# Edits to an antibody Fv against RelE toxin

The target was the RelE toxin of the RelEB toxin-antitoxin system from the Bacteroidota/Chlorobiota group.

Target sequence: MENRVFRTSVFDKRYSRFLKKFPSLKNDLSELEVELTMNPTIGKSLGNGLYKIRLANKDKNKGKSAGYRVVTYLIDESNSLDVYLIIIYDKSEENSIKKPLLAKLVRDLFG

Starting Fv, with heavy (HC) and light (LC) chains each numbered sequentially: VH: EVQLVQSGAEVKKPGSSVKVSCKASGGTYRNYYISWVRQAPGQGLEWMGGIVSSYGKANYAQKFQGRVTITADESTSTAYMELSSLRSEDTAVYYCAREDPLTRDSPSVSWGQGTLVTVSS VL: NFMLTQPHSVSESPGKTVTISCTRSSGDIEDYLFYWYQQRPGSAPTTVIYRNDKRPSGVPDRFSGSIDSSSNSASLTISGLKTEDEADYYCQSIGNIFSPRVFGGGTKLTVL

Modelled complex:
């Protein structure tokens, strides 16, 4: 059984906005998703199965703005580790995502 | 257990190319990473590049960019490394190494037996 | 572009403990995974530590790995040294799977 990566609706809504600004972000996210199937626990642990990952984009870096951040939620299945992409944010727009909101987003996925 | 068997030793002339194969058996994952690593006589290990088997895009060390091509064939569980424009300095043992995805009980990195490539005039 | 620095050689007596360092020249060490390989003369490398601190099946528990963020380094520790531990040891730093996977220069362990 293989590790799986899932996008959430909150993640996709924000990602679509950022993708319009920097279309090359599609490649960066695709590589992150492959990375997460190999290494589902990468990033800084926020506790409770949540991780924060830096997602750089070369074109955005040329504008000298901060990169993106992705928050993931890890579920330990019987034969795999499944990763949910909970939210993405532009570091220049938001310094962090508050933990109560992250907890709500996880509850909304799993009830 | 995953076992990696590499193609046999080769003797090559400067300016030619070599293609080394690495066949995996016993693995259960379709998505895994293959590195190619070489070791010149009396020297340390040098990473050349690698590929995620299902993704199909290789990444390369800058030193070898333009001379090395790494591919994977999922149907035969075989990865390949081709090094072109060979020089005497390319004389080395060439290894493949495979890392499976992290799971609860994931295996470690497995190494092939190595393939000696001798480049001589 | 970064380097992994290992001591060129270390030696210690049977039964004792040795620690081999691997210092990364740049980047936050917490963004990387570290692997350790043993290579005996004439043989292919074998993995003794993967993903910072995990042992493959068959590797004795006297082998351990650790990370120290303050020194930006990884360490391989071998306790209860045996003469068969005499080998070359390489660290490798792995970022994302599309980044270079650089090896340290290697450390020759002598068990006297």
């Amino acid at each position: 059984m293989e590790n799986r990566v899932f996008r959430t609706s909150v993640f996709d809504k924000r990602y679509s906005r950022f993708l319009k600004k920097f279309p090359s972000l599609k490649n960066d996210l695709s590589e992150l998703e492959v990375e997460l199937t190999m290494n589902p626990t990468i990033g800084k642990s926020l506790g409770n199965g949540l991780y924060k990952i830096r997602l750089a984009n070369k074109d955005k870096n040329k504008g000298k703005s901060a990169g993106y951040r992705v928050v993931t939620y890890l579920i330990d299945e019987s034969n795999s580790l499944d990763v949910y992409l909970i939210i993405i944010y532009d570091k220049s727009e938001e310094n962090s995502i508050k933990k109560p909101l992250l907890a709500k987003l996880v509850r909304d996925l799993f009830g | 257990e995953v076992q990696l068997v590499q193609s046999g030793a080769e003797v090559k002339k400067p300016g030619s190319s070599v293609k080394v194969s690495c066949k995996a058996s016993g693995g259960t994952y379709r998505n895994y990473y293959i590195s190619w690593v070489r070791q010149a006589p009396g020297q340390g290990l040098e990473w050349m590049g690698g590929i995620v088997s299902s993704y199909g895009k290789a990444n390369y060390a800058q030193k070898f960019q333009g001379r090395v091509t790494i591919t994977a064939d999922e149907s035969t569980s075989t990865a390949y490394m081709e090094l072109s424009s060979l020089r005497s300095e390319d004389t080395a043992v060439y290894y493949c190494a495979r890392e499976d995805p992290l799971t609860r009980d994931s295996p470690s990195v497995s190494w092939g037996q190595g393939t000696l490539v001798t480049v001589s005039s | 572009n970064f380097m992994l620095t290992q001591p060129h050689s270390v030696s210690e007596s049977p039964g004792k403990t040795v620690t081999i360092s691997c210092t990364r020249s740049s980047g936050d060490i917490e963004d990387y995974l570290f692997y350790w390989y043993q290579q005996r003369p004439g043989s292919a490398p074998t993995t003794v530590i993967y993903r910072n601190d995990k042992r493959p099946s068959g590797v004795p528990d006297r082998f351990s790995g650790s990370i120290d963020s303050s020194s930006n380094s990884a360490s391989l520790t071998i306790s209860g040294l045996k003469t068969e531990d005499e080998a070359d040891y390489y660290c490798q730093s792995i970022g994302n799977i599309f980044s270079p996977r650089v090896f340290g220069g290697g450390t020759k362990l002598t068990v006297l």

All structures and outcomes reflect how a prediction model saw the interface, and none was measured experimentally.

Trial 1. LC I97V shortened a CDR-L3 side chain that lay against V34, E35 and M38 on a target helix. The variant outperformed the starting design in silico and became the template, the running best on which further edits were made. Valine kept the E35 and M38 contacts but lost V34, while HC N31 gained a backbone hydrogen bond to target E2. These small changes did not clearly explain the gain.

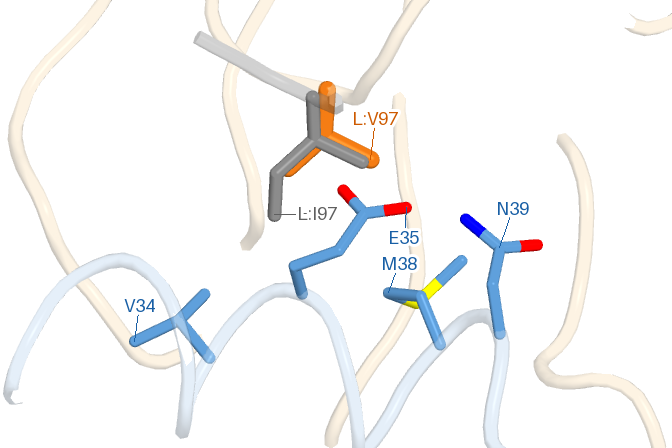
LC I97V beside target V34, E35, M38 and N39, with the old side chain gray, the new one orange and target residues blue. Dashes in these pictures mark polar contacts in a single prediction; the text goes by what most predictions agree on, which may be fewer bonds.

Trial 2. HC R30K and Y33V in CDR-H1 were combined with HC R104N in CDR-H3. R30 had made a backbone hydrogen bond to target E2, Y33 had grazed M38, and R104 had formed a salt bridge with D76 and bonded to the E77 backbone. The modelled interface was about as good as before, and the template stayed. K30 kept its bond, V33 met M38, and N104 hydrogen-bonded to D76 and the E77 and S78 backbones, possibly offsetting the lost salt bridge.

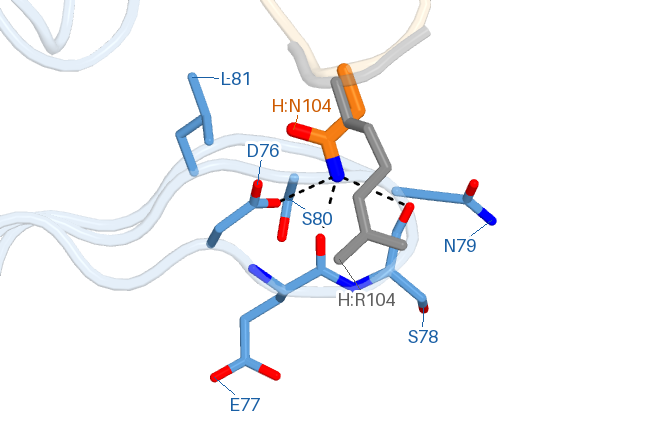
HC R104N with target residues D76 through L81.

Trial 3. HC R104H alone replaced the arginine paired with target D76. Affinity was expected to remain similar, and the edit was not adopted. Histidine hydrogen-bonded to D76 and the E77 and S78 backbones and rested against N79, suggesting that hydrogen bonds could substitute for the charge pair.

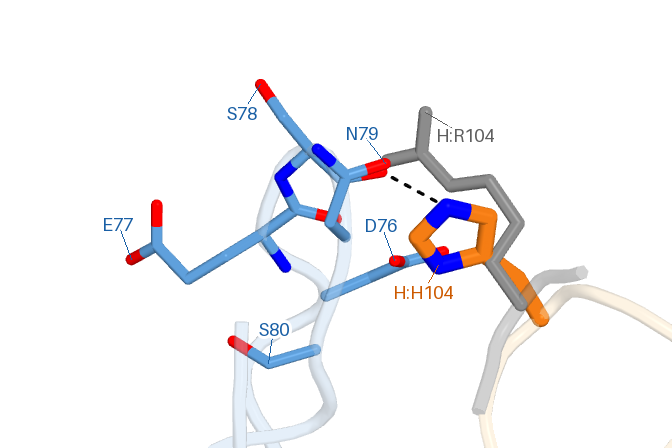
HC R104H with target residues D76 through S80.

Trial 4. HC R104D reversed the charge facing target D76. It underperformed the template by a wide margin in silico. No reliable pose emerged, but repulsion between neighboring carboxylates was a plausible cause.

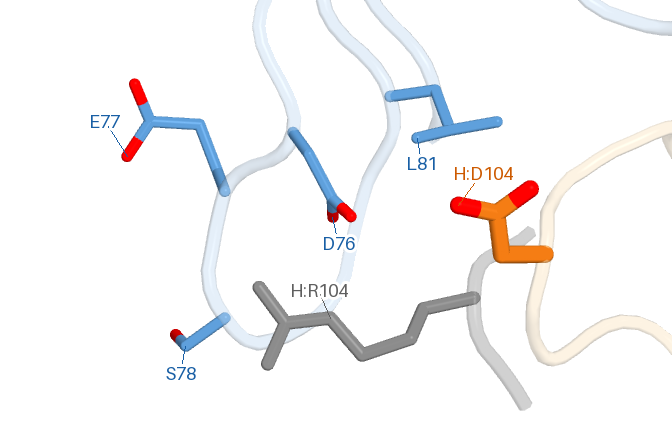
HC R104D laid onto the template's pose, near target D76, E77, S78 and L81.

Trial 5. HC Y33W enlarged the CDR-H1 ring that lightly touched target M38. The modelled interface deteriorated sharply, and the edit was dropped. The binder could not be placed with confidence; the indole may have been too bulky for this site.

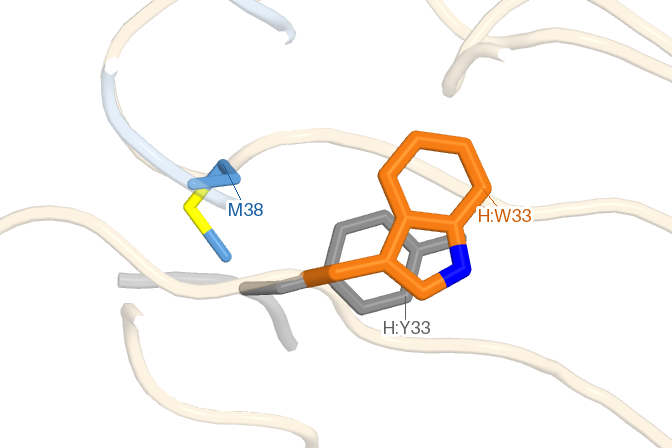
HC Y33W beside target M38.

Trial 6. HC L102Y in CDR-H3 was paired with LC N96R in CDR-L3. The leucine had contacted target P40 and bonded through its backbone to N3 and M38, while the asparagine had leaned on E35. Together the edits were expected to enhance affinity, and both entered the template. Y102 kept the backbone bonds and covered target N39, P40, T41 and L81. R96 formed a salt bridge with target E35, touched I42 and hydrogen-bonded to the R54 backbone. Broader packing and charge pairing could each have helped, although this trial did not separate them.

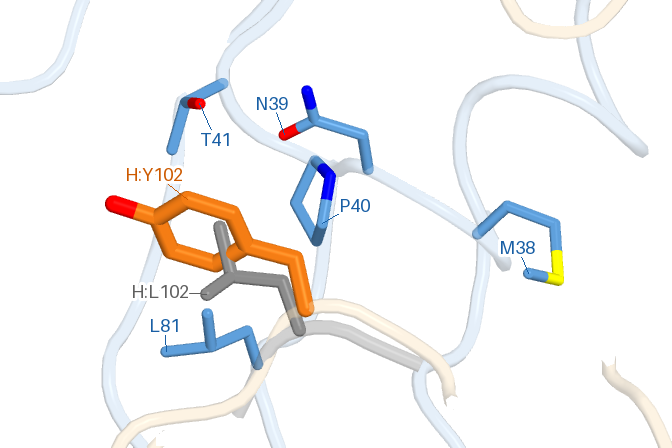
HC L102Y with target M38, N39, P40, T41 and L81.

Trial 7. LC F98H altered the CDR-L3 ring lying along target E31, V34 and E35. In silico, the variant fell far short of the template. Histidine only brushed E31 and E35, and LC R96 lost target I42. The smaller, more polar ring probably covered this helix face less well.

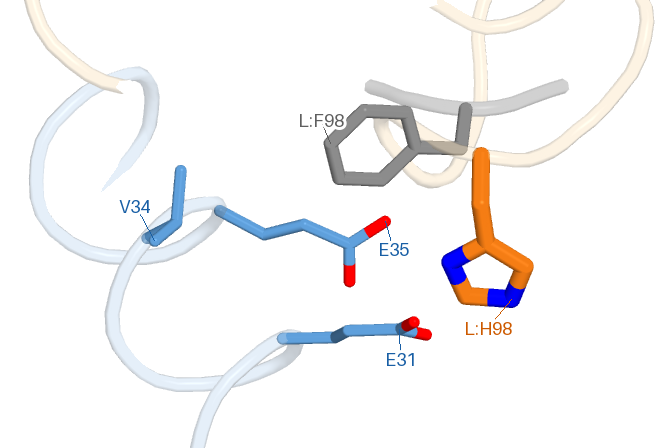
LC F98H against target E31, V34 and E35.

Trial 8. HC Y102W was combined with LC L33Y in CDR-L1. The tyrosine had spanned target N39 to T41 and L81, whereas the leucine had scarcely reached N39. The variant performed on a par with the template in silico and was not retained. W102 preserved both backbone bonds but packed only against N39, and LC Y33 made no lasting contact. The contacts left unclear why reduced packing cost so little.

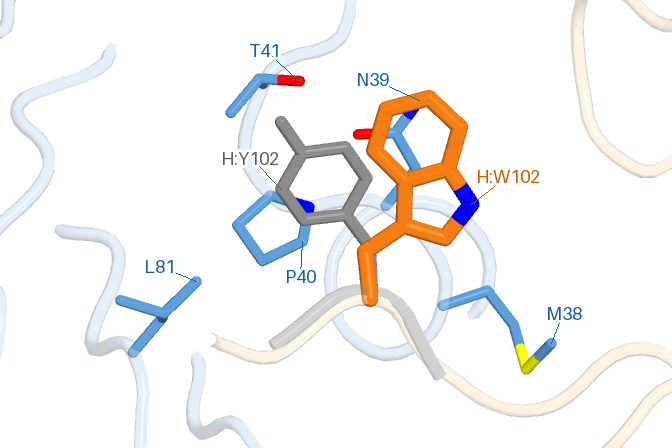
HC Y102W with target M38, N39, P40, T41 and L81.

Trial 9. HC N31T changed a CDR-H1 residue that skimmed target T37 and M38, and HC V52F enlarged a CDR-H2 residue resting on V34. The pair was expected to reduce affinity and was discarded. T31 touched T37 and made a backbone bond to E2, and F52 reached both V34 and M38. However, HC Y102 lost target N39 and LC R96 lost I42, so added bulk may have disturbed the fit elsewhere.

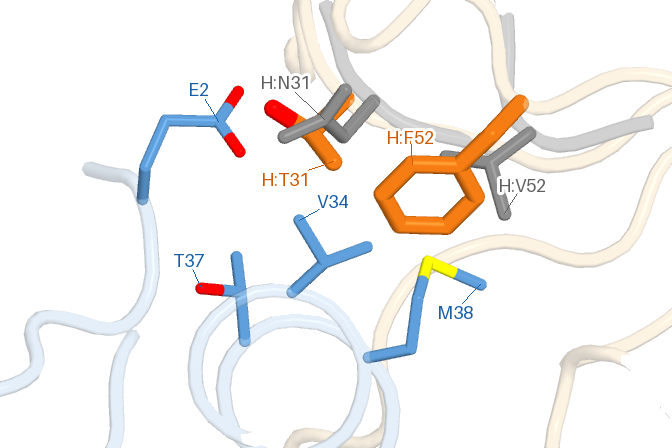
HC N31T and V52F with target E2, V34, T37 and M38.

Trial 10. LC V97R put a long, charged side chain where valine had packed against target E35 and M38. The modelled interface deteriorated greatly relative to the template. R97 left M38 and formed a salt bridge with target E31, while LC D31 formed another with target R54. The new charge pairs apparently could not replace nonpolar contact with M38.

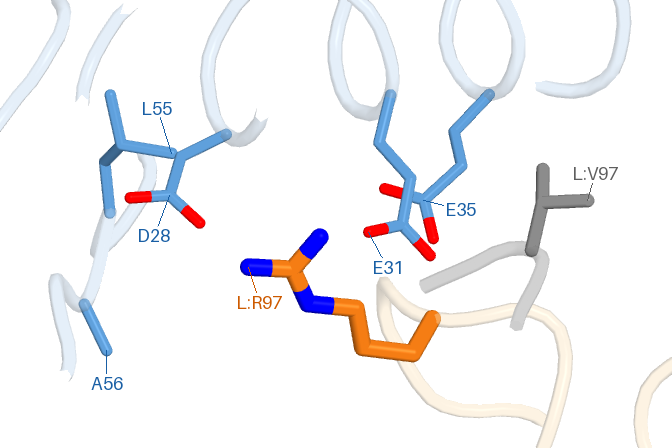
LC V97R near target D28, E31, E35, L55 and A56, with the old binder laid onto the new pose.

Trial 11. HC V52E and LC V97T placed polar groups at two valine positions, the first contacting target V34 and the second E35 and M38. A large reduction in affinity was predicted, so neither was kept. The pose shifted, leaving E52 and T97 in only marginal contact with V34 and E35, respectively. Lost hydrophobic packing was the likely cause, though neither edit was isolated.

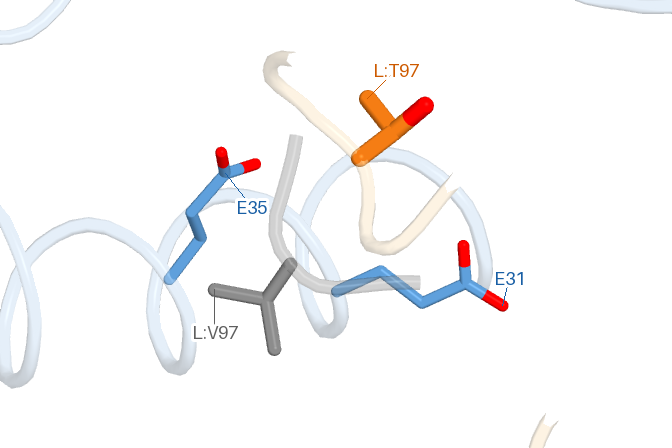
LC V97T near target E31 and E35, with the old binder laid onto the new pose.

Trial 12. HC D100E and D105N in CDR-H3 accompanied the reversion LC V97I. D100 had grazed target M38, D105 had lacked a steady contact, and V97 had sat against E35 and M38. The modelled interface improved, and all three edits joined the template. Their own contacts were unchanged, but HC N31 regained its hydrogen bond to target T37, and HC T103 and R104 gained packing on S80 and D76. Some contacts disappeared, including that of LC F98 with target V34. Since valine had beaten isoleucine in trial 1, an indirect adjustment of CDR-H3 was plausible, but no single edit could be credited.

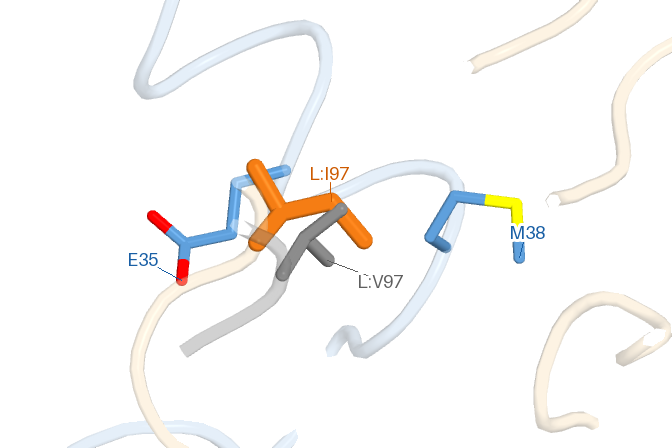
LC V97I with target E35 and M38.

Trial 13. LC G95T added a branched side chain to a CDR-L3 position just within reach of target E35. The variant underperformed the template in silico. Threonine engaged E35 no better, and HC K57 lost packing on target E31, although LC F98 recovered V34. Glycine may have permitted a loop shape that threonine strained.

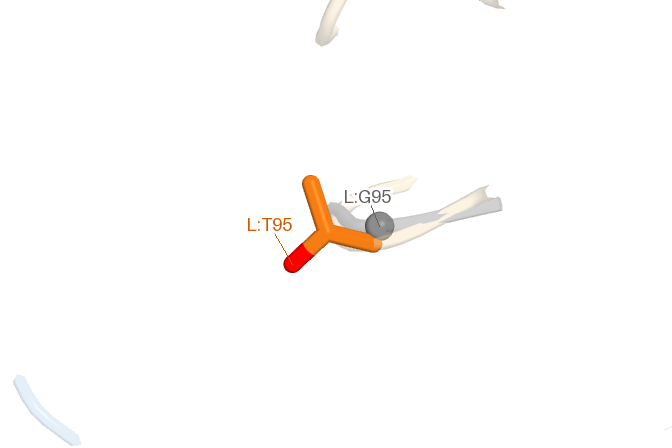
LC G95T, with no target residue close enough to be drawn.

Trial 14. HC Y102L restored leucine where tyrosine had covered target P40, T41 and L81. This was expected to reduce affinity, and tyrosine stayed. Leucine held both backbone bonds, P40 and T41, but lost L81, and neighboring HC T103 and R104 also lost packing. This single edit supported a contribution from tyrosine in trial 6, probably through its longer reach.

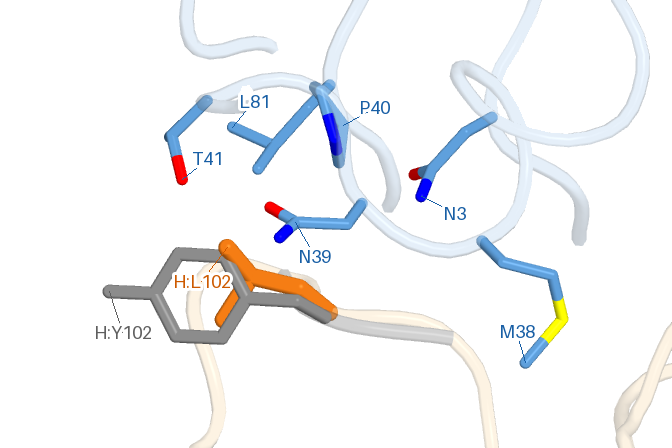
HC Y102L with target N3, M38 through T41, and L81.

Trial 15. HC Y29F and Y33L in CDR-H1 were made with HC A58T in CDR-H2. Y29 had lain against target M1 and E2, Y33 had brushed M38, and A58 had made no consistent contact. The combination badly underperformed the template in silico. Without a dependable pose, the loss could not be traced to any edit or contact.

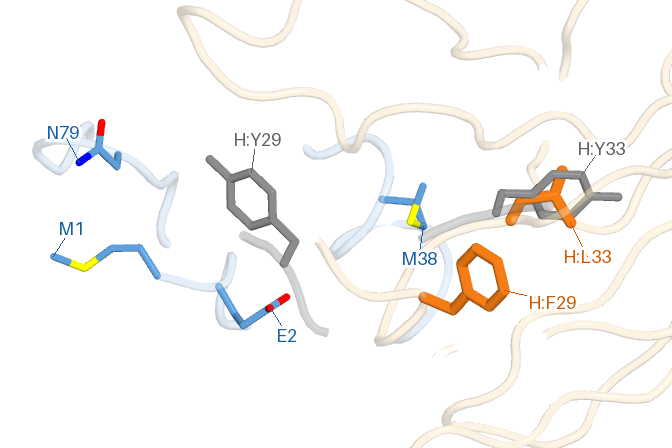
HC Y29F and Y33L laid onto the template's pose, near target M1, E2, M38 and N79.

Trial 16. HC V52Y introduced an aromatic ring where valine had touched target V34. The modelled interface deteriorated severely, and the template stood. Tyrosine contacted V34 and M38 and hydrogen-bonded to T37, but HC N31 lost its own bond to T37 and LC I97 lost its backbone bond to target E35. As in trial 9, a large ring here seemed to gain contacts at the expense of others.

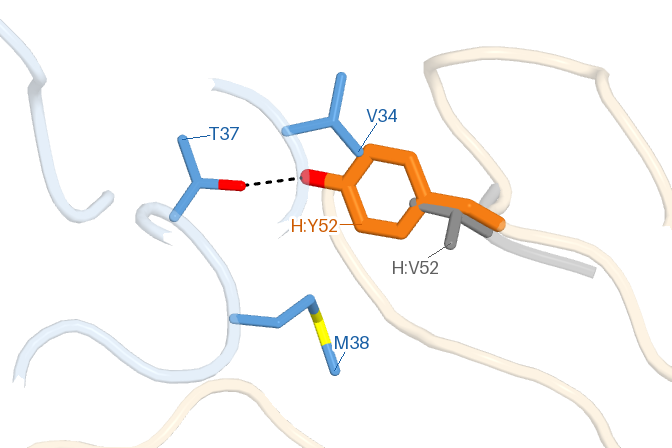
HC V52Y with target V34, T37 and M38.

The best design was the template from trial 12, carrying HC D100E, L102Y and D105N and LC N96R. It far outperformed the starting design in silico, and its interface was predicted with moderate confidence.

Final sequence: VH: EVQLVQSGAEVKKPGSSVKVSCKASGGTYRNYYISWVRQAPGQGLEWMGGIVSSYGKANYAQKFQGRVTITADESTSTAYMELSSLRSEDTAVYYCAREEPYTRNSPSVSWGQGTLVTVSS VL: NFMLTQPHSVSESPGKTVTISCTRSSGDIEDYLFYWYQQRPGSAPTTVIYRNDKRPSGVPDRFSGSIDSSSNSASLTISGLKTEDEADYYCQSIGRIFSPRVFGGGTKLTVL

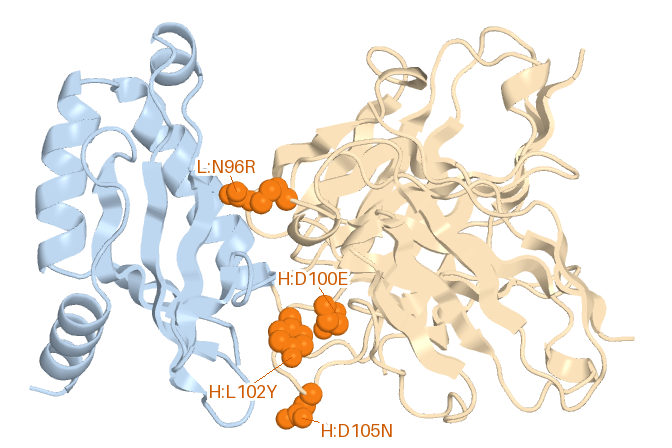
The final complex, with the target pale blue, the binder pale orange and side chains that differ from the start as orange spheres.

Overall, the predictions favored nonpolar side chains along the target helix from E31 to M38: compact valine at HC 52, isoleucine or valine at LC 97, and phenylalanine at LC 98. Tyrosine was preferred to leucine at HC 102, where it linked the target's P40 loop to L81 while its backbone bonded to N3 and M38. Around this core, HC K57, LC R96 and HC R104 supplied positive partners for target E31, E35 and D76, although a neutral hydrogen-bond donor was tolerated at HC 104. The predictions disfavored aspartate at HC 104, tryptophan at HC 33, aromatic rings at HC 52, threonine in place of LC G95, and polar replacements at LC 97 or 98. Extra contacts did not ensure improvement when existing ones were displaced.